# Side-chain swaps in a minibinder against queuine tRNA-ribosyltransferase

## The starting interface

The target was a bacterial queuine tRNA-ribosyltransferase sequence, and the binder was a 94-residue miniprotein. All structures and changes in binding were predicted by computation, and none was checked by measurement.

Target: MYDTIEWTANLMPQGKIRYLMGVGTPEDLLEGIARGVDIFDYVMPTRNARNGTLFTHFGRVNVKSKRFALSDLPIDSACDCYACKHFSLGYINHLFRANEILFARLASIHNIAFYLDLMKCAREAIILGRFMAFKNERLNAMKGADL

Starting design: GDDDDDDVTLHIQVFRDPDGDRIVFAMVVIDDDDDDDLKVLLFIFRLSAADARNRDVVRRIADIFVDRVREVFPGISDDDLDDIRRRFLDAALN

A model of the two together, with the target as the first chain:
Amino acid sequence: MYDTIEWTANLMPQGKIRYLMGVGTPEDLLEGIARGVDIFDYVMPTRNARNGTLFTHFGRVNVKSKRFALSDLPIDSACDCYACKHFSLGYINHLFRANEILFARLASIHNIAFYLDLMKCAREAIILGRFMAFKNERLNAMKGADL
Amino acid sequence: GDDDDDDVTLHIQVFRDPDGDRIVFAMVVIDDDDDDDLKVLLFIFRLSAADARNRDVVRRIADIFVDRVREVFPGISDDDLDDIRRRFLDAALN
């Protein structure tokens, strides 16, 4: 999975800097940090939000699925972003199917909040010396069935 | 239209791991009026404690960060880039 990663040593006196570019799913971020990447950058693909794919603490959700049409649940029960606080999956499914501009905005708000929370939790785990346990716990939780 | 302004937000966290390495998490979010989606760049780096005290190393990383912001968001203004660079340096050096 990471065998195509490009490594460069162009910034530091003495020794190599490990630079990971263009790979940035939540799993990629956690594994990159675990593998000792010194520099990592990631452009969040707008395609995921437009295609209805949202990240959650329990796996990815595709909100265009008809199974959500009548759902009263939020995108992610563990998220407190504006979209999760105020809108149900059923309503978001409706926005997607109606091609409403608000859909893309709410999906992006949620995916950004997901990444900010992931980074905050990773920071806390690193400070406490618990990152490997945190990574394994979070990756296991995110292996939930795609909905 | 002359109301095509993008809104640029920088989220930045700076901390140390148990080995004393400095770690920076940075996220740039751009609200592009021409697009339904927000645009996002995540940038993470780790420096030894010695390198974190070296202003030349930190300035070089800030330049890489700003160059990537410009590459990913070619419409970003020079004023916004200067602000992002200044805020990155303030966080990463302090």

The binder's third strand paired with the target segment from Asp38 to Met44, forming backbone hydrogen bonds through binder Val40, Leu42, Ile44 and Arg46. Its first two strands lay against the target helix carrying Ile112, Leu116, Met119 and Arg123. Binder aspartates formed salt bridges with target Arg50 and Arg105, and the binder's helices reached target Leu11, Met12 and Asp41.

Each mutant was made from, and compared with, the best design so far, called the template. All swaps were in the binder and came in pairs, so neither member's effect was isolated.

## The first strand and target Arg123

The first mutant combined Phe15→Tyr and Asp17→Gly. Phe15 had packed against target Arg123, Ile126 and Ile127, while Asp17 only grazed Ile126. Predicted binding was reduced. Tyr15 kept both isoleucine contacts, but neither it nor binder Gln13 packed on Arg123. The added hydroxyl may have suited this largely nonpolar patch poorly, or glycine may have loosened the strand.

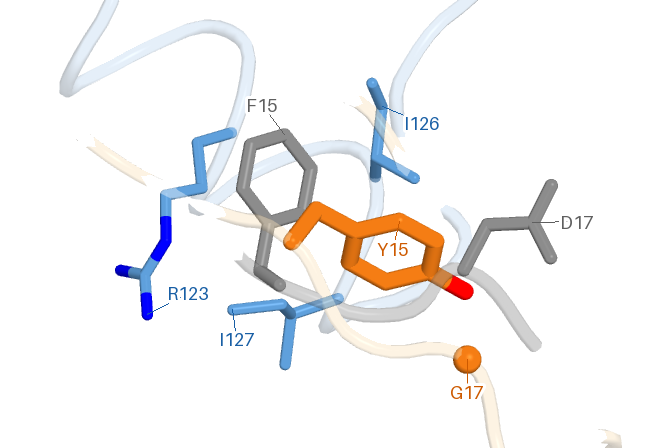
Phe15→Tyr and Asp17→Gly near target Arg123, Ile126 and Ile127, with old side chains in gray, new ones in orange and target residues in blue. In every panel, a dashed line is a polar contact in that particular model; the description keeps to bonds found in a majority of the models.

Gln13→Lys and Phe15→Leu replaced two residues that rested on target Arg123. Predicted affinity was far lower, and the binder could not be placed reliably. Lysine beside arginine could have been repulsive, and leucine offered less surface than the aromatic ring, but no contacts were available to support either idea.

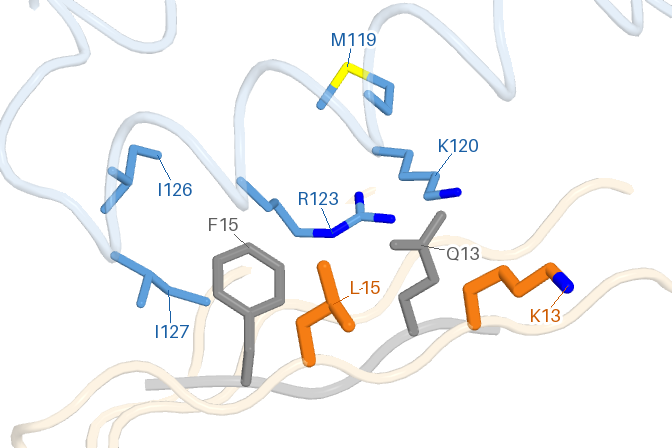
Gln13→Lys and Phe15→Leu beside target Lys120, Arg123, Ile126 and Ile127.

## The nonpolar center and the paired strand

Val29→Phe enlarged a second-strand residue lying on target Ile112, while Ile44→Val shortened one touching target Phe40 and Met119. The mutant was expected to be a weaker binder. Both positions kept their partners, but binder loop residues 36 to 38 lost packing on target Ile101, Thr46 and Ser108. The bulky ring may have displaced that loop.

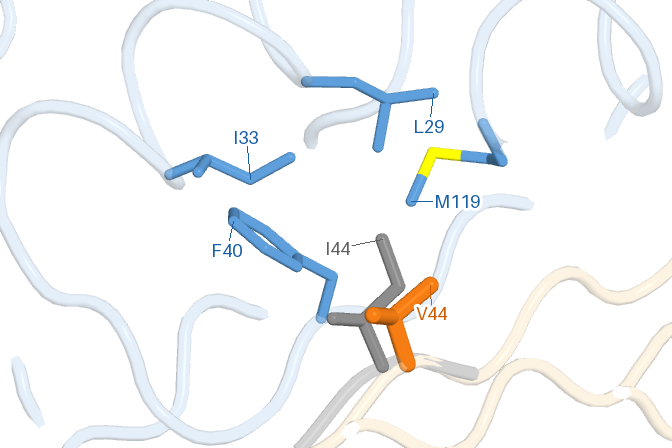
Ile44→Val among target Leu29, Ile33, Phe40 and Met119.

Val29→Ile was paired with Leu42→Val. Val29 had touched target Ile112, and Leu42 had packed on target Tyr42 and Tyr115. Predicted binding was essentially unchanged, and the template was retained. Ile29 stayed on Ile112, while Val42 kept the backbone pairing and exchanged Tyr115 for target Met119. Modest changes among branched aliphatic residues appeared to be tolerated here.

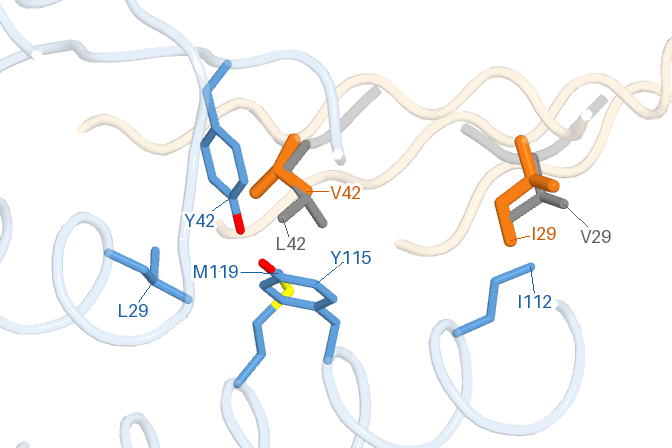
Leu42→Val and Val29→Ile with target Tyr42, Ile112, Tyr115 and Met119.

Leu41→Ala and Ile44→Ala trimmed third-strand side chains that had packed on target Asp41 and on target Phe40 and Met119, respectively. The pair was computed to be unfavorable. Ala41 made only glancing contacts, and Ala44 kept its backbone bond but no longer reached Met119. Strand pairing probably needed the support of side-chain packing.

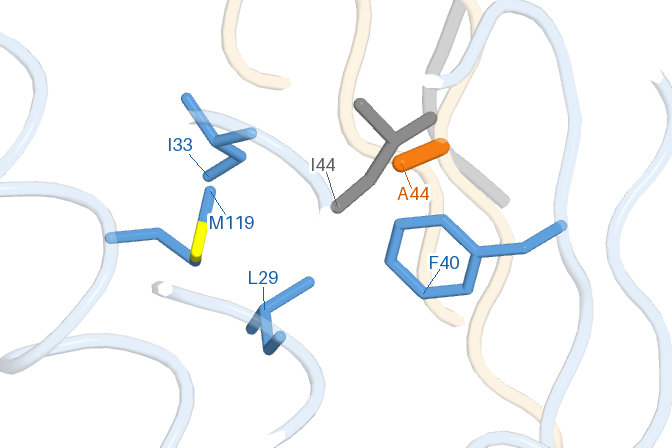
Ile44→Ala facing target Leu29, Ile33, Phe40 and Met119.

Pro18→Met and Arg46→Tyr came next. Pro18 had brushed the end of the target helix, whereas Arg46 formed a salt bridge with target Asp38 and a hydrogen bond to the backbone of target Gly36. Predicted affinity was lower. Tyr46 kept the strand pairing but lost both of those interactions. Met18 packed on target Ile127, while binder Phe15 left Ile126 and Ile127. Either the lost charge or the disturbed helix contact could have been responsible.

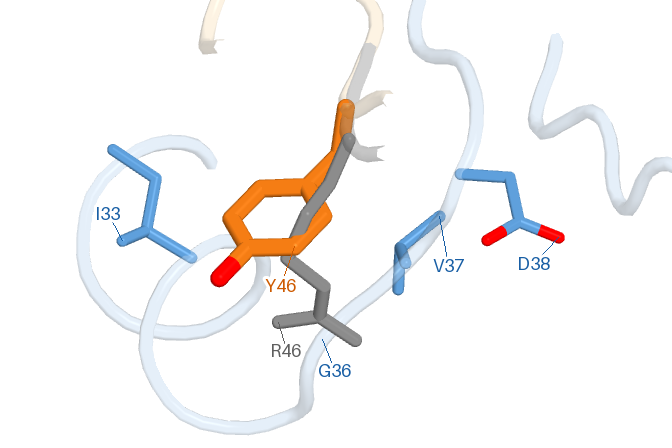
Arg46→Tyr near target Gly36, Val37 and Asp38.

## The acidic loop and the third strand

Asp37→Ala replaced a loop residue that packed on target Thr46 and formed a salt bridge with target Arg50. It was combined with Phe45→Ser, at a position packed on target Ile39. Predicted binding was improved, and this mutant became the template. Ala37 kept Thr46 without the salt bridge, and Ser45 scarcely touched the target. Elsewhere, binder Phe25 gained target Ile33 and Ala122, and binder Leu38 gained a backbone hydrogen bond to target Ser108. Local contacts did not explain the result, although the smaller residues may have let the binder settle more closely.

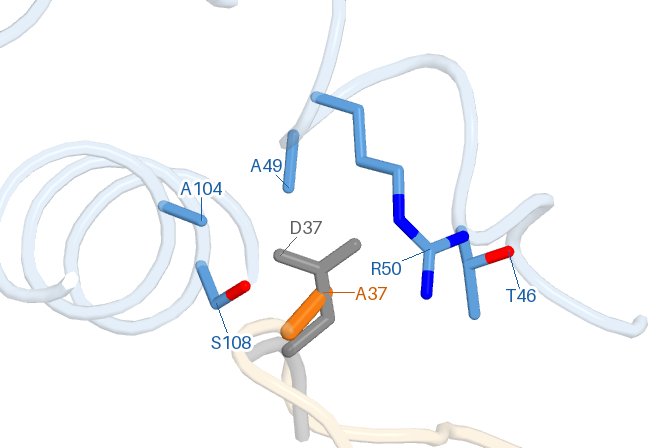
Asp37→Ala with target Thr46, Arg50, Ala104 and Ser108.

On this template, Pro18→Gln altered the lightly contacting loop position, and Leu42→Arg altered a residue packed among target Tyr42, Tyr115 and Met119. The mutant was expected to be a much weaker binder. Arg42 reached target Leu29 and hydrogen-bonded to the backbone of target Gly24, but lost Met119. Gln18 rested on target Gly129. Burying a charge in a nonpolar pocket probably cost more than the hydrogen bond returned.

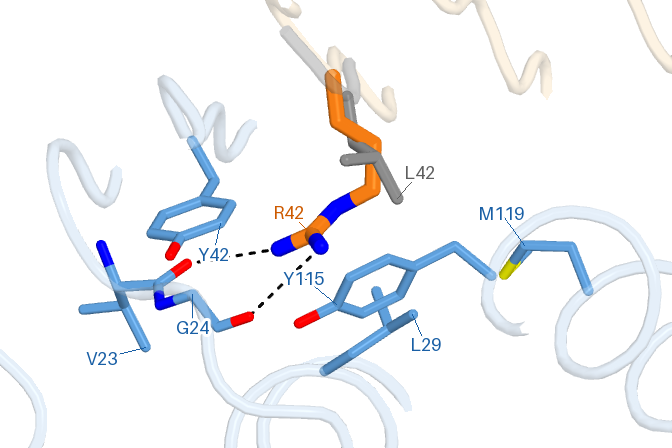
Leu42→Arg amid target Gly24, Leu29, Tyr42, Tyr115 and Met119.

Lys39→Asp reversed a charge in marginal contact with target Thr46, and Leu41→Phe enlarged the residue lying on target Asp41. Predicted binding was reduced. Asp39 remained marginal and Phe41 added target Val43, but binder Gln13, Ile23 and Phe25 lost packing on target Arg123, Ile126 and Ile33, respectively. The swaps may have shifted the sheet, though their own contacts showed no clear defect.

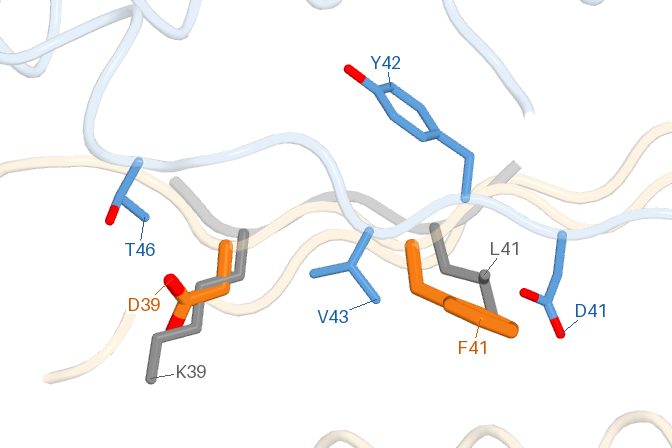
Leu41→Phe and Lys39→Asp along target Asp41, Val43 and Thr46.

## The helix face and the strand edge

Gln13→Trp replaced a residue that packed on and hydrogen-bonded to target Arg123, and Pro18→Val replaced the proline at the helix end. Predicted affinity was about the same, so neither swap was kept. Trp13 spanned target Leu116 and Arg123 without the hydrogen bond, and Val18 touched target Gly129. Added packing may have offset the lost bond.

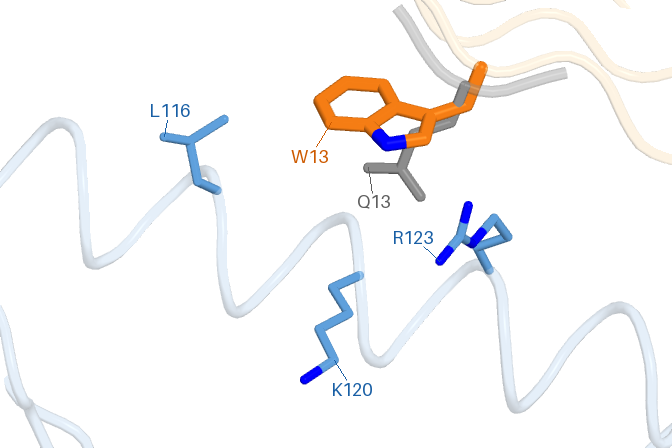
Gln13→Trp next to target Leu116, Lys120 and Arg123.

Phe25→Leu and Phe43→Trp changed two aromatic residues. Phe25 had covered target Ile33, Met119, Ala122 and Arg123, and Phe43 had lain on target Ile39. The combination was computed to be unfavorable. Leu25 retained only Met119, and Trp43 found no new partner. Leucine probably lacked the reach to span this part of the helix.

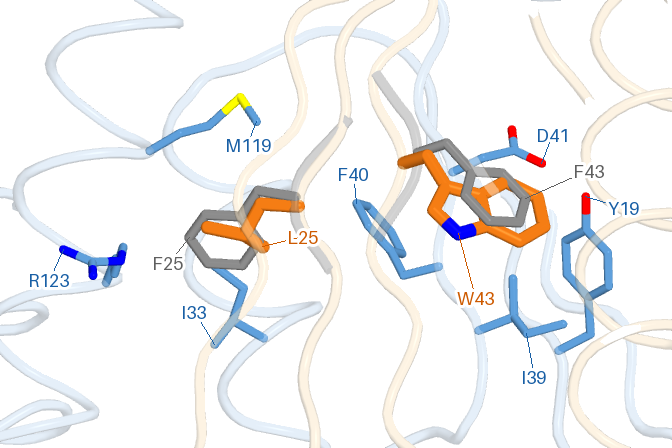
Phe25→Leu and Phe43→Trp with target Ile33, Ile39, Met119 and Arg123.

Asp35→Gln neutralized a salt-bridge partner of target Arg50, while Leu41→Arg put a positive charge on the residue touching target Asp41. Predicted affinity was lower. Gln35 had no stable contact, and Arg41 packed on Asp41 without forming a salt bridge. The backbone bonds from binder Leu38 to target Ser108 and from binder Val40 to target Met44 also disappeared, suggesting that the loop and adjoining strand had loosened.

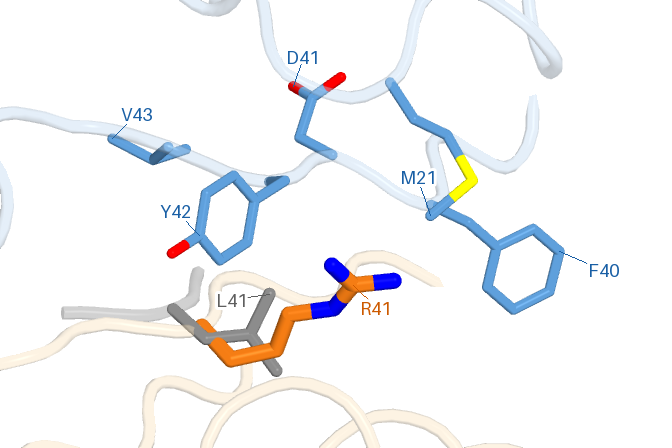
Leu41→Arg beside target Met21, Asp41 and Val43.

Ala26→Glu, at a second-strand position just touching target Met119, was combined with Leu41→Trp, again over target Asp41. Predicted binding was sharply reduced, and no dependable arrangement of the complex emerged. Tryptophan may have crowded the strand edge, or glutamate may have disturbed the binder's fold, but the cause remained unresolved.

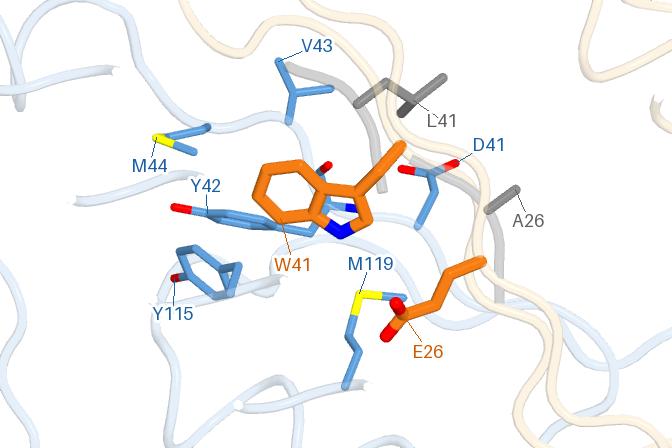
Leu41→Trp and Ala26→Glu, laid onto the template's pose, near target Asp41, Val43 and Met119.

## The tyrosine pocket and surrounding contacts

Val40→Ala shortened a residue packed on target Met44 and Ile112, and Leu42→Ile moved the branch point of the residue among target Tyr42, Tyr115 and Met119. The pair was computed to be favorable and was carried forward as the new template. Both positions kept their partners and backbone bonds, and Ile42 also reached target Leu29. Binder Ala37, Leu38 and Leu41 gained target Ala104, Ile109 and Val43, respectively, although some packing was lost elsewhere. Isoleucine suits strands and may have filled the pocket better, while alanine may have allowed a closer approach.

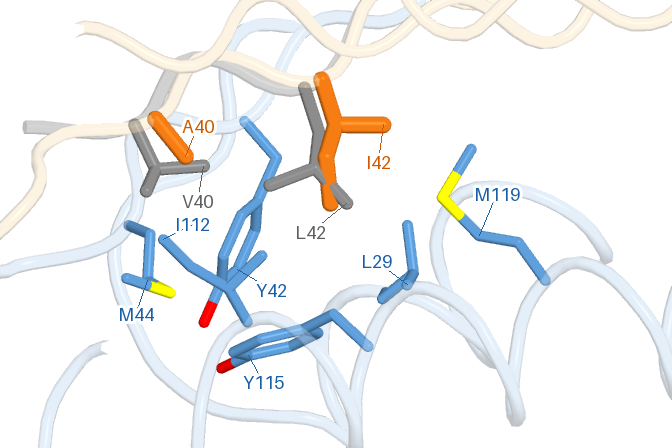
Leu42→Ile and Val40→Ala with target Leu29, Tyr42, Met44, Ile112 and Tyr115.

Leu38→Ile changed a loop residue that packed on target Ile109 and Ile112 and hydrogen-bonded through its backbone to target Ser108. Its partner swap, Glu71→Gln, lay in the second helix with no regular target contact. Predicted affinity was far lower. Ile38 kept its partners and Gln71 still had none, but binder Gln13, Phe15 and Phe25 lost packing on target Arg123, Ile127 and Ala122, respectively. Branching close to the backbone may have strained the loop, though the contacts did not account for so large an effect.

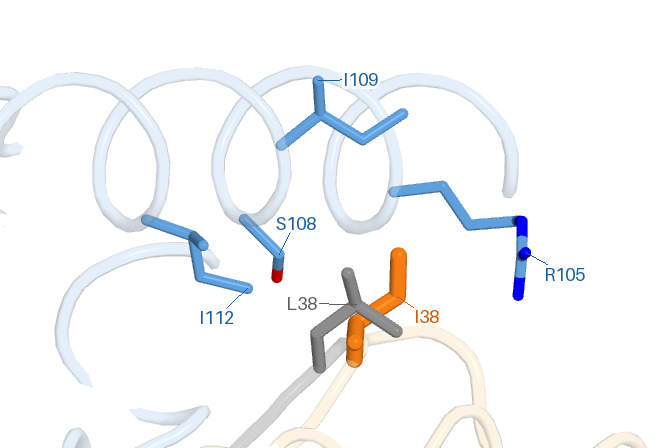
Leu38→Ile against target Arg105, Ser108, Ile109 and Ile112.

Arg16→Met replaced a residue that grazed target Ile127, and Arg68→Val replaced a second-helix residue in a salt bridge with target Asp41. This mutant was expected to be a weaker binder. Met16 remained peripheral, and Val68 touched Asp41 but could not balance its charge. Binder Leu41 also lost its packing there. The missing salt bridge was the likelier cause.

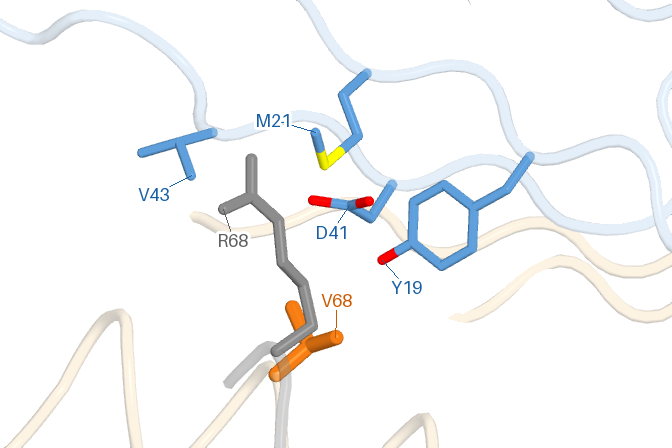
Arg68→Val near target Tyr19, Met21, Asp41 and Val43.

Gln13→Asp changed the hydrogen-bond partner of target Arg123, and Phe25→Met changed the ring covering target Met119, Ala122 and Arg123. Predicted binding was about the same, and the template stayed in place. Asp13 formed a salt bridge with Arg123, while Met25 kept Met119 and Arg123 but lost Ala122. The new charge pair may have compensated for slightly reduced packing.

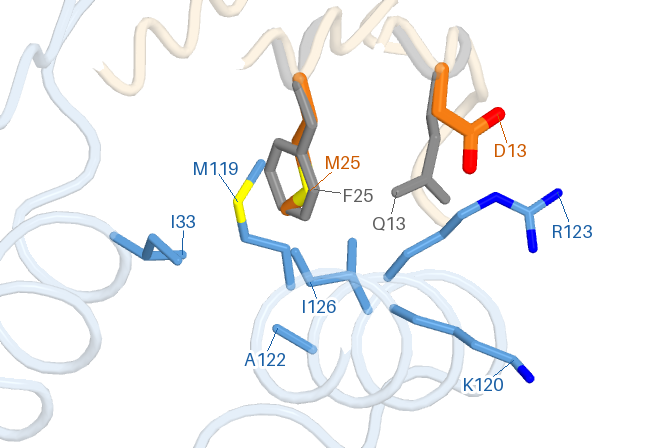
Phe25→Met and Gln13→Asp with target Met119, Ala122 and Arg123.

## The resulting complex

The best design carried Asp37→Ala, Val40→Ala, Leu42→Ile and Phe45→Ser. Its interface was modelled with confidence, and its predicted affinity was far higher than that of the starting design.

Final design: GDDDDDDVTLHIQVFRDPDGDRIVFAMVVIDDDDDDALKALIFISRLSAADARNRDVVRRIADIFVDRVREVFPGISDDDLDDIRRRFLDAALN

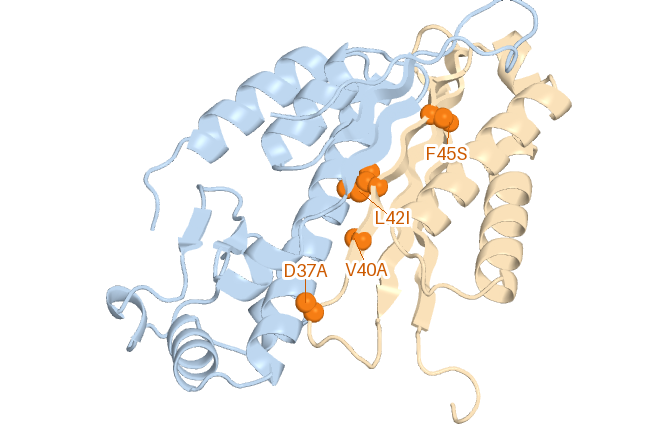
The whole final complex, with the target in pale blue, the binder in pale orange and side chains that differ from the start as orange spheres.

## What this target wants from a binder

As far as paired swaps could show, the predictions favored a strand bonded to the target's Asp38–Met44 segment through binder positions 40, 42, 44 and 46. Position 42 suited a branched aliphatic residue, with isoleucine in the best design, and position 44 suited a full-length isoleucine. Small residues served at 37, 40 and 45, with leucine retained at 38 and 41.

Along the target helix, the predictions favored phenylalanine at binder position 15, phenylalanine or possibly methionine at 25, and valine or isoleucine at 29. Position 13 accepted neutral or acidic side chains beside target Arg123. They also favored keeping binder Asp35 opposite target Arg50, Arg68 opposite target Asp41, and Arg46 near target Asp38, although the Arg46 salt bridge was absent from the final model.

The changes to avoid, each seen in a mutant with lower predicted affinity, included positive charge at 13 or 42, a ring at 29, isoleucine at 38, shortening at 44, and very small, aromatic or charged replacements at 41.